Mutations in an antibody Fv against an alphaproteobacterial response regulator

The Fv covered a surface of helices and adjoining loops on a response regulator from Alphaproteobacteria, where charged and polar side chains lay beside hydrophobic ones. All structures and binding outcomes here came from computational prediction, and none was measured experimentally.

Target sequence: MTSALDRSLRILVAEDDAMIAFDVIDALAEFGCTASGPAATVKAALNKAEDPADQIDGALLDLDLRGERSYPVATALIRRNIPFAFTSGYGADAIEAAFRAYPCLLKPINRSDLLTVLRGFQTPADGADALNGLLCRKPDHTRGPEG

Starting Fv: VH: DVQLQESGPSLVKPSQTLSLTCSVTGDRIARFMWSWIRKFPGNRLEYMGYVMLLDETAYNPSLKSRISITRDTSKNQYYLDLNSVTTEDTATYYCANPLRNYWGQGTLVTVSA VL: DIVLTQSPATLSVTPGNSVSLSCRASQSVKGYLHWYQQKSHESPRLLIKYVSRRESGIPSRFRGRGRGTRFRLSINSVETEDFGMYFCQQTYTSHQTFGGGTKLEIK

The predicted pose of the binder on its target:
């Protein structure tokens, strides 16, 4: 079958729950990606994000790492021009306005949404419109298929 | 495709302000760091500065008293203002995100009386 | 300020031969060192980021190496399309800087 991605990507996983981190890493492996981390704290994730020897192609950042917001990690990635997406649990957290331009995936992570994010890490044009639809909002389960 | 396009005057008089606009299509400028870079006639590149998230900026110290880089995320544009220009500011000006290999085509700005 | 000194300023080479371009930093840039090519009438083009990571679409004859303050760009078996200017850039500090460039020209 056709490859889901052009190449193997190395993805920083910043997640403080070990079972969730394991699930994310398994999902990445199914698309041929490898993981940097997992990093359970902002400090650990920053060490990875700021290490030029770690050839990170993108990142999945839990919005909250042991009670700290992951925004400093996001800022470090922006300085390196490394794309990223936030992850959030049920009951979506508010994202600060400055960070609303970035994709956000609800946990548990949907495979199709993850693939869309990963494609956007390779080529912004491939994911630009699709990534705009992946903001951290609750799914609208009450809407019919109206289009 | 991400495209960057510089626009502004091609001729500016000494002591005036050089103002350039970079228009970006194909991606949101809010997502990355965006730079101004210029090339002098002798093929020397100079990094002028950047703007990024929360309007954070950093400028080349040799320009710091004269330079301002701003952005308007609603228009998907960012800007260069360079005050008190001299003939030594004659250069080709690029807007860019170099580490993602995004470059405008460059605009030659000549400073002369 | 971190000064990047590129040498030589001009390098003349016959196509098919190999060259090595030098970039020296006035202080450690901790691997935040990148290489660009600029041909006549073109915008710069990213070749290598973070010392040794080749950008997508860049031929394998381009290779970067180095550590700390000393970096090199090698071009094995130079092709006619390779002639032009080469610049290193550091992004370790917020005041980013370019080297003065090396002109690669036909011998």
């Amino acid at each position: 079958m056709t490859s889901a991605l052009d190449r193997s990507l190395r993805i920083l996983v910043a997640e403080d729950d070990a079972m969730i981190a394991f699930d994310v890493i398994d999902a990445l492996a199914e698309f041929g990606c490898t993981a940097s981390g997992p990093a359970a704290t902002v400090k650990a994730a920053l060490n990875k994000a700021e290490d030029p020897a770690d050839q990170i192609d993108g990142a999945l950042l839990d919005l909250d790492l042991r009670g700290e917001r992951s925004y400093p990690v996001a800022t470090a990635l922006i300085r390196r021009n490394i794309p990223f997406a936030f992850t959030s649990g049920y009951g979506a957290d508010a994202i600060e306005a400055a960070f609303r331009a970035y994709p956000c995936l609800l946990k548990p992570i949907n495979r199709s949404d993850l693939l869309t994010v990963l494609r956007g890490f390779q080529t912004p044009a491939d994911g630009a419109d699709a990534l705009n639809g992946l903001l951290c909002r609750k799914p609208d389960h009450t809407r019919g298929p109206e289009g | 495709d991400v495209q960057l396009q510089e626009s502004g005057p091609s001729l500016v008089k000494p002591s005036q302000t050089l103002s350039l606009t970079c228009s970006v299509t194909g991606d949101r400028i809010a997502r990355f760091m965006w730079s101004w870079i210029r090339k002098f006639p002798g093929n020397r590149l100079e990094y002028m500065g950047y703007v990024m998230l929360l309007d954070e900026t950093a400028y080349n110290p040799s320009l710091k008293s004269r330079i301002s880089i701003t952005r308007d995320t609603s228009k998907n544009q960012y800007y260069l203002d360079l005050n008190s220009v001299t003939t030594e500011d004659t250069a080709t000006y690029y807007c860019a995100n170099p580490l993602r290999n995004y470059w405008g085509q460059g605009t030659l700005v000549t400073v002369s009386a | 300020d971190i000064v990047l000194t590129q040498s030589p300023a001009t390098l003349s080479v016959t196509p098919g031969n190999s060259v090595s371009l030098s970039c020296r930093a006035s202080q450690s840039v901790k691997g935040y060192l990148h290489w660009y090519q600029q041909k006549s009438h073109e915008s710069p083009r990213l070749l290598i980021k973070y010392v040794s990571r080749r950008e997508s679409g860049i031929p394998s004859r381009f290779r970067g190496r180095g550590r700390g303050t000393r970096f090199r760009l090698s071009i094995n078996s130079v092709e006619t399309e390779d002639f032009g200017m080469y610049f290193c850039q550091q992004t370790y500090t917020s005041h980013q800087t370019f080297g003065g460039g090396t002109k690669l020209e036909i011998k």

Binder residues are marked HC (heavy chain) or LC (light chain), and unmarked residues belong to the target. Numbering is sequential along each chain. Each mutant was compared with the parent sequence, the best design up to that point.

In the computational screen, HC p.Arg28Ser/LC p.Tyr32Gln was predicted to weaken binding. HC Arg28 in CDR-H1 had hydrogen-bonded to Asn132, while LC Tyr32 in CDR-L1 had lain against Pro52 and Arg80 and bonded to the Glu50 backbone. The mutant could not be placed reliably, so neither mutation could be singled out.

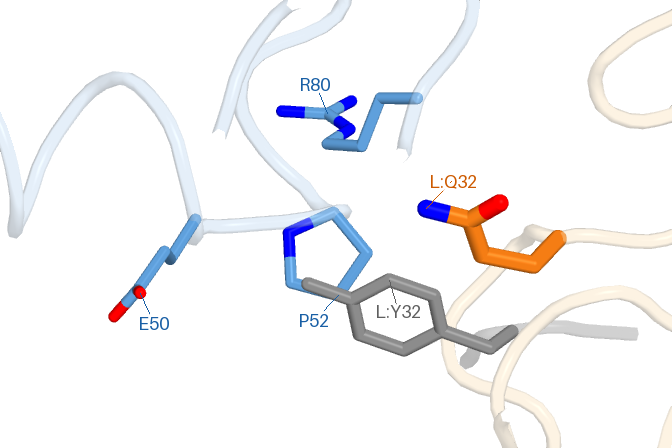
LC p.Tyr32Gln near Glu50, Pro52 and Arg80, with the old side chain gray, the new one orange and target residues blue. These views use one predicted model apiece and draw its polar contacts as dashes; the text counts only contacts that most of the models share.

The sequence containing HC p.Met33Gln/p.Leu99Met was predicted to bind more tightly and became the parent. In CDR-H1, Met had rested on Arg79, whereas Gln hydrogen-bonded to its backbone and touched Asn81. In CDR-H3, Leu had only grazed Arg80 and Asn81, whereas Met settled against Asn81. Either could have helped, and neighboring backbone hydrogen bonds also rearranged.

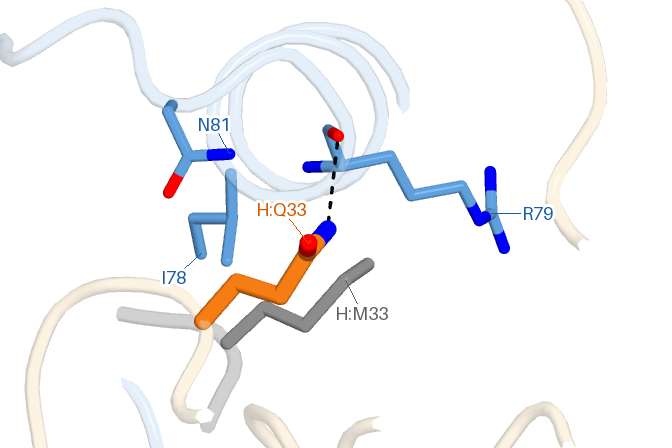
HC p.Met33Gln beside Ile78, Arg79 and Asn81.

Set against this parent, HC p.Gln33Leu had inferior predicted binding. Leu touched Arg79 but could not hydrogen-bond to its backbone, and the contact with Asn81 disappeared. This single change suggested that the site suited an amide better than a hydrocarbon of similar size.

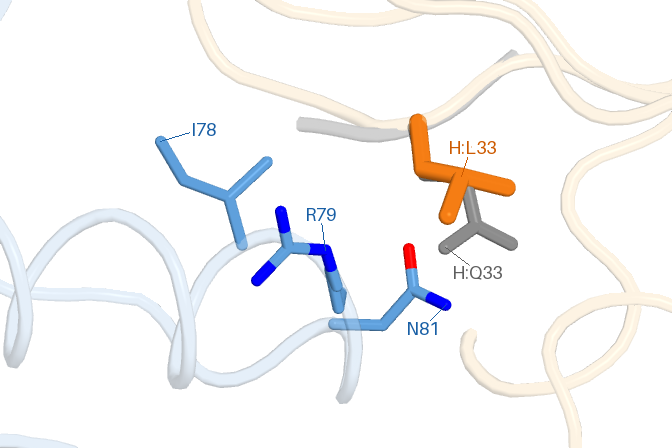
HC p.Gln33Leu beside Ile78, Arg79 and Asn81.

The screen predicted that HC p.Arg31Asn/p.Glu56Ile would weaken binding sharply. HC Arg31 in CDR-H1 had lain on Ala101 and Tyr102, and HC Glu56 in CDR-H2 had formed a salt bridge with Arg79, which Ile cannot make. No dependable structure emerged to show which change mattered more.

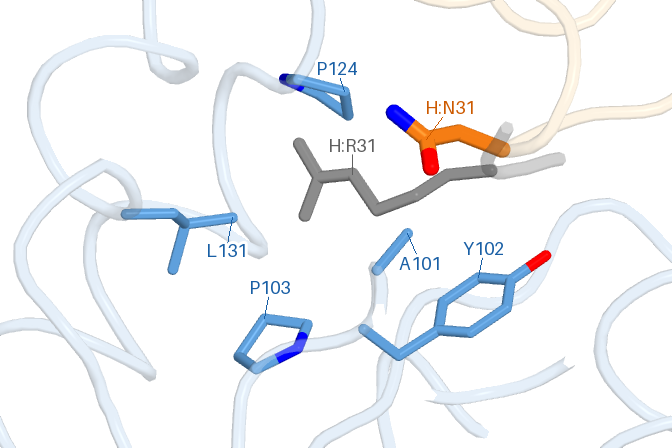
HC p.Arg31Asn near Ala101, Tyr102 and Pro103.

The sequence carrying LC p.Tyr32Pro/p.Arg53Glu bound more loosely in the model. Pro barely reached Pro52 and lost the tyrosine's contacts with Glu50 and Arg80. The charge reversal in CDR-L2 exchanged a salt bridge with Asp57 for one with Arg7, but also exchanged a like-charge neighbor, Arg7, for another, Asp57. With that trade looking roughly even, the missing ring seemed the likelier cause.

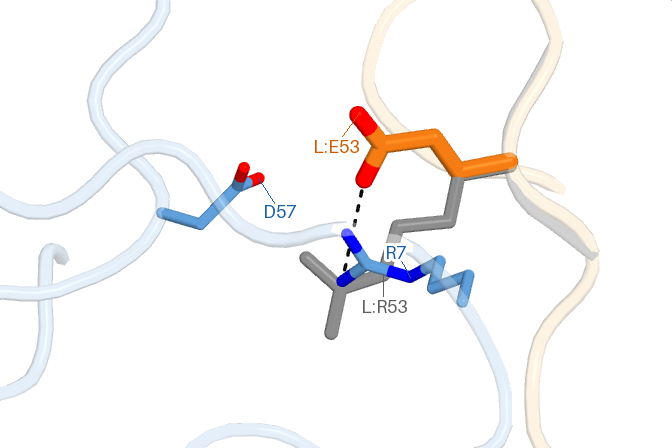
LC p.Arg53Glu with Arg7 and Asp57, the old binder overlaid on the new pose.

Against the parent sequence, HC p.Phe32Ser/LC p.Tyr92Gln was about equal in predicted binding and was not kept. Ser in CDR-H1 gave up the ring's contact with Pro83 but retained the backbone hydrogen bond to Tyr102. LC Gln92 in CDR-L3 gained a backbone bond to Arg80, and HC Arg31 bonded to Ala101 and Asn132, so gains may have offset the loss.

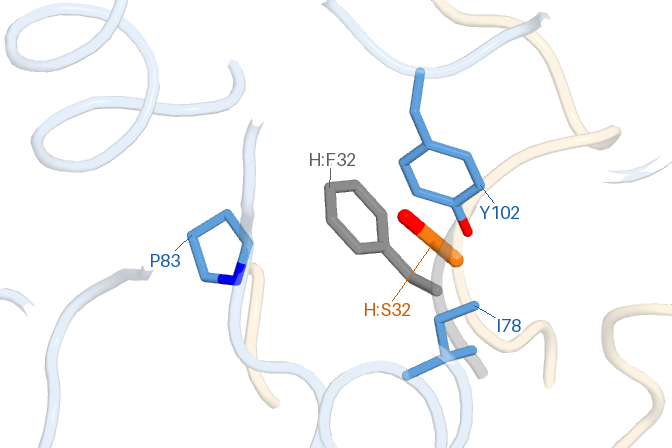
HC p.Phe32Ser near Ile78, Pro83 and Tyr102.

In the screen, HC p.Ala30Gln/p.Tyr102Asn was predicted to leave binding essentially unchanged, and the parent stood. Gln reached farther from CDR-H1 than Ala, touching Ala101, and its backbone bonded to the target's Tyr102 as HC Phe32 lost that bond. In CDR-H3, HC Asn102 gave up the contact with Pro124.

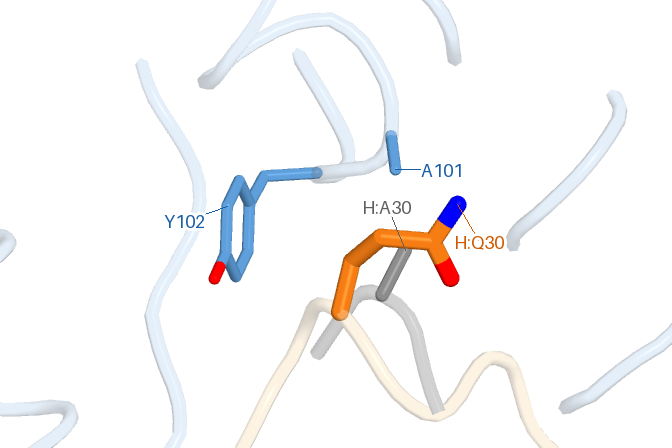
HC p.Ala30Gln beside the target's Ala101 and Tyr102.

The sequence containing HC p.Leu53Val was computed to bind more tightly and became the parent. Both side chains at this CDR-H2 position sat against Ile78, Ala98 and Phe99, and elsewhere HC Tyr102 left Pro124. The contacts did not explain the gain, although the shorter, beta-branched Val may have fitted the hydrophobic patch more comfortably.

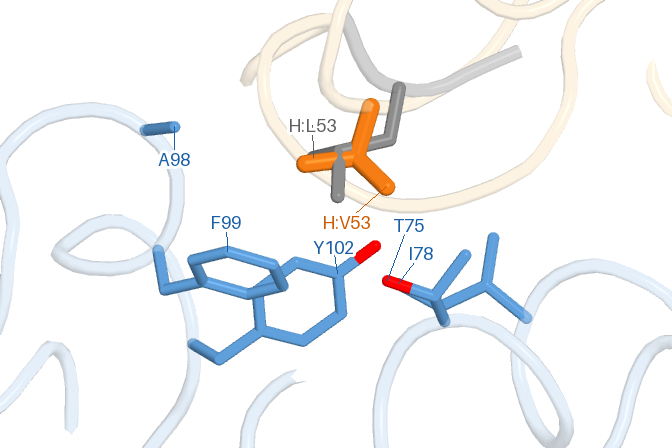
HC p.Leu53Val among Ile78, Ala98 and Phe99.

Compared with the new parent, HC p.Arg31Asn/LC p.Ser52Thr had far inferior predicted binding. Asn kept contact with Tyr102 but not Ala101, and the backbone bond to Tyr102 moved from HC Phe32 to HC Ala30. Position 52 in CDR-L2 had no lasting target contact before or after, which pointed tentatively to the loss of Arg.

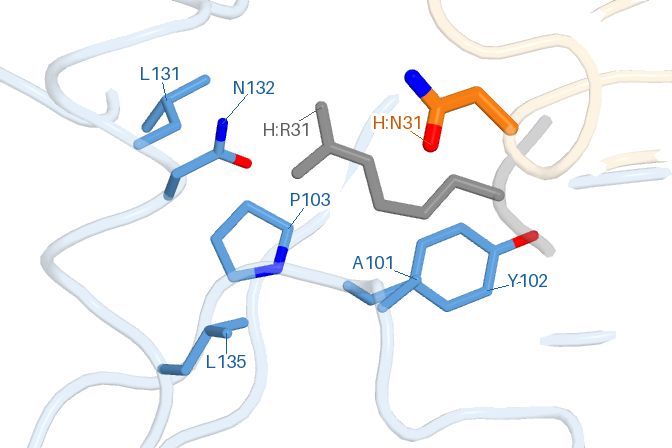
HC p.Arg31Asn near Ala101, Tyr102 and Asn132.

The screen predicted weaker binding for HC p.Arg31Val/LC p.Lys49Ile. Val still touched both Ala101 and Tyr102, and the LC framework change added only a glancing contact with Arg7. The contacts left the decline unexplained, though the length or charge of Arg may have offered something beyond packing.

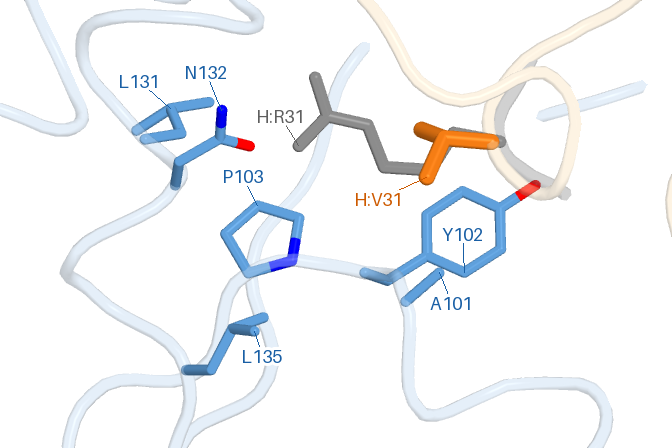
HC p.Arg31Val near Ala101, Tyr102 and Asn132.

The sequence with HC p.Met52Glu was predicted to bind much more loosely, and no credible pose was found. Met in CDR-H2 had lain across Ile78 and Arg79. Although Glu might seem a natural partner for Arg79, HC Glu56 already filled that role, and placing a carboxylate against Ile78 was probably costly.

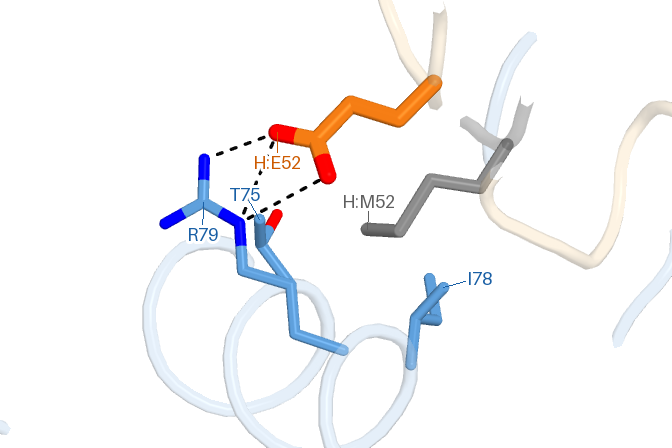
HC p.Met52Glu beside Thr75, Ile78 and Arg79.

Set against the parent, HC p.Ala30Phe/LC p.Tyr32Asp showed inferior modelled binding. Phe made fuller contact with Ala98 and Ala101, and its backbone bonded to Tyr102. Asp still touched Pro52, but lost the tyrosine's packing against Arg80 and its hydrogen bonds to Arg80 and the Pro52 backbone. That loss may have outweighed any benefit from Phe.

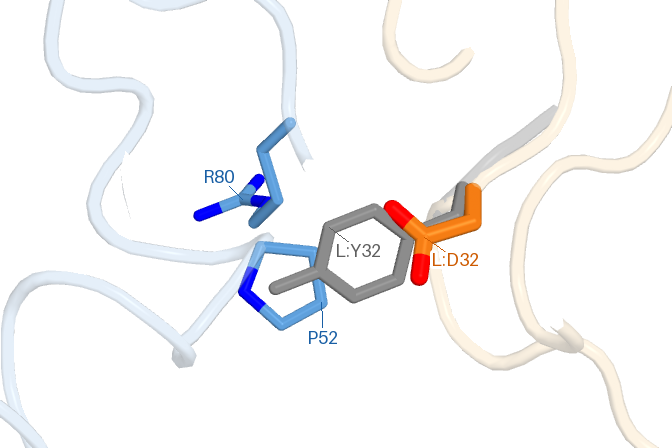
LC p.Tyr32Asp with Pro52 and Arg80, the old binder overlaid on the new pose.

In the screen, HC p.Arg31Pro/p.Tyr50Phe was predicted to weaken binding greatly, and the complex could not be modelled with confidence. HC Tyr50 in CDR-H2 had only brushed Arg79, whereas HC Arg31 had rested on Ala101 and Tyr102. Pro both removed that long side chain and restricted the loop backbone, making it the stronger suspect.

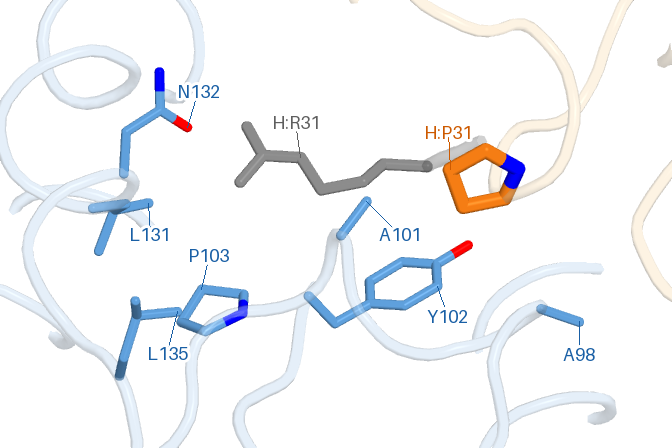
HC p.Arg31Pro near Ala101, Tyr102 and Pro103.

The sequence containing HC p.Val53Asn/p.Leu54Asn bound far more loosely in the prediction. HC Asn53 touched Ile78 and Tyr102 and hydrogen-bonded to the Ala98 backbone, but lost Phe99. HC position 54 only skimmed Ala98 in either form. The new bond apparently did not repay the cost of putting polar amides on a hydrophobic patch.

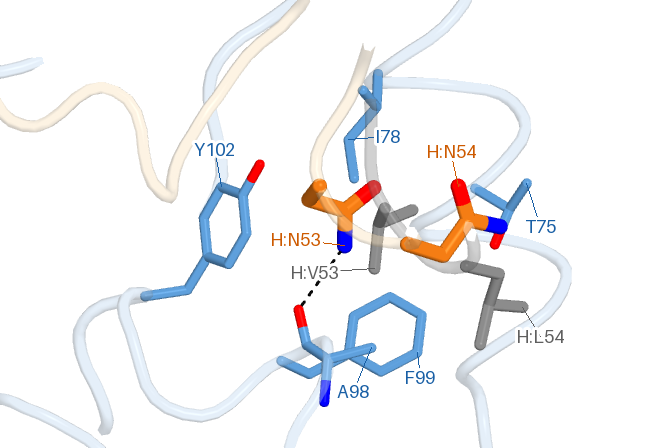
HC p.Val53Asn/p.Leu54Asn near Ile78, Ala98 and Phe99.

Compared with the parent, LC p.Tyr32Phe/p.Tyr50Phe was indistinguishable in predicted binding and was not carried forward. LC Phe32 lost the hydrogen bonds but stayed against Pro52 and Arg80, while LC Tyr92 gained a backbone bond to Arg80. LC position 50 in CDR-L2 remained marginal. Alongside the Gln, Pro and Asp mutants, this suggested that the ring at LC position 32 mattered more than its hydroxyl.

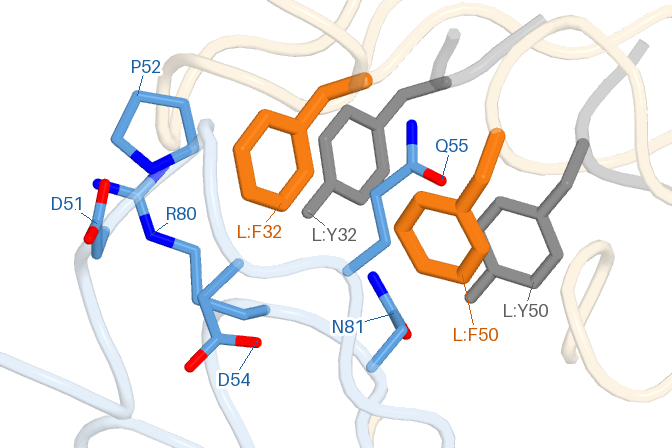
LC p.Tyr32Phe/p.Tyr50Phe near Pro52, Arg80 and Asn81.

The screen predicted that HC p.Ala30Ile/p.Pro98Ala would strengthen binding, and both mutations were kept. Where Ala had made only light contact, Ile nestled against Ala101 and Tyr102 and took over the backbone bond to Tyr102. The pose shifted: HC Arg31 left those residues to bond with the Gly120 backbone, HC Asp27 reached Pro124, and HC Phe32 met Asn81. HC position 98 had no steady contact in either form, but removing Pro may have relaxed CDR-H3, so Ile could not take sole credit.

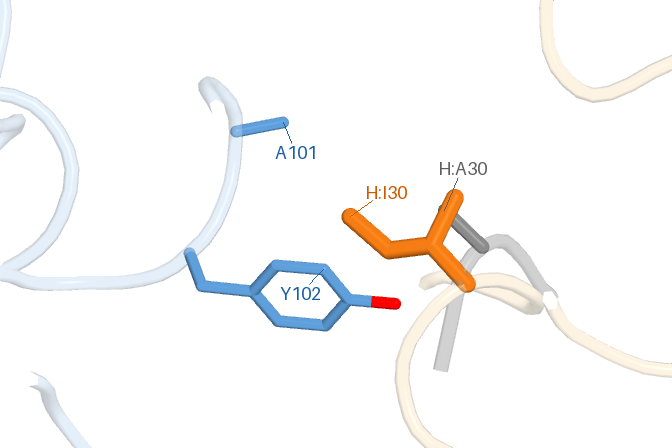
HC p.Ala30Ile with Ala101 and Tyr102, the old binder overlaid on the new pose.

This mutant was the best design overall, carrying HC p.Ala30Ile/p.Met33Gln/p.Leu53Val/p.Pro98Ala/p.Leu99Met and the original LC. Its interface was modelled confidently, and its predicted binding was far better than that of the starting Fv.

Final Fv: VH: DVQLQESGPSLVKPSQTLSLTCSVTGDRIIRFQWSWIRKFPGNRLEYMGYVMVLDETAYNPSLKSRISITRDTSKNQYYLDLNSVTTEDTATYYCANAMRNYWGQGTLVTVSA VL: DIVLTQSPATLSVTPGNSVSLSCRASQSVKGYLHWYQQKSHESPRLLIKYVSRRESGIPSRFRGRGRGTRFRLSINSVETEDFGMYFCQQTYTSHQTFGGGTKLEIK

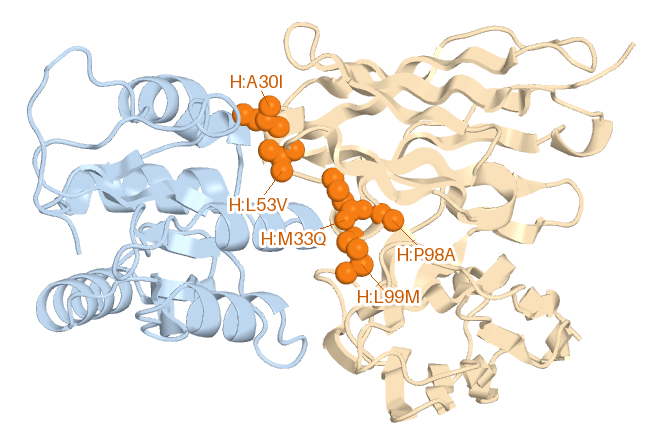
The final complex, with the target pale blue, the binder pale orange and side chains that differ from the start shown as orange spheres.

The predictions favored hydrophobic side chains over Ile78 and Phe99, with Met at HC 52 and the compact Val at HC 53. Along Arg79 and Asn81 they favored hydrogen bonding, most clearly from Gln at HC 33. HC Asn97 and HC Arg100 also bonded to Asn81, and HC Glu56 paired with Arg79, though none of these was tested alone. With less certainty, because the mutations came in pairs, they favored Ile at HC 30 against Ala101 and Tyr102, Arg at HC 31, and an aromatic ring at LC 32 beside Pro52 and Arg80.

The changes to avoid, on these predictions, were an acid at HC 52, amides at HC 53 and 54 together, Leu at HC 33, and loss of either HC Arg31 or the LC 32 ring. A new hydrogen bond or salt bridge did not by itself improve predicted binding when hydrophobic contact was given up with it.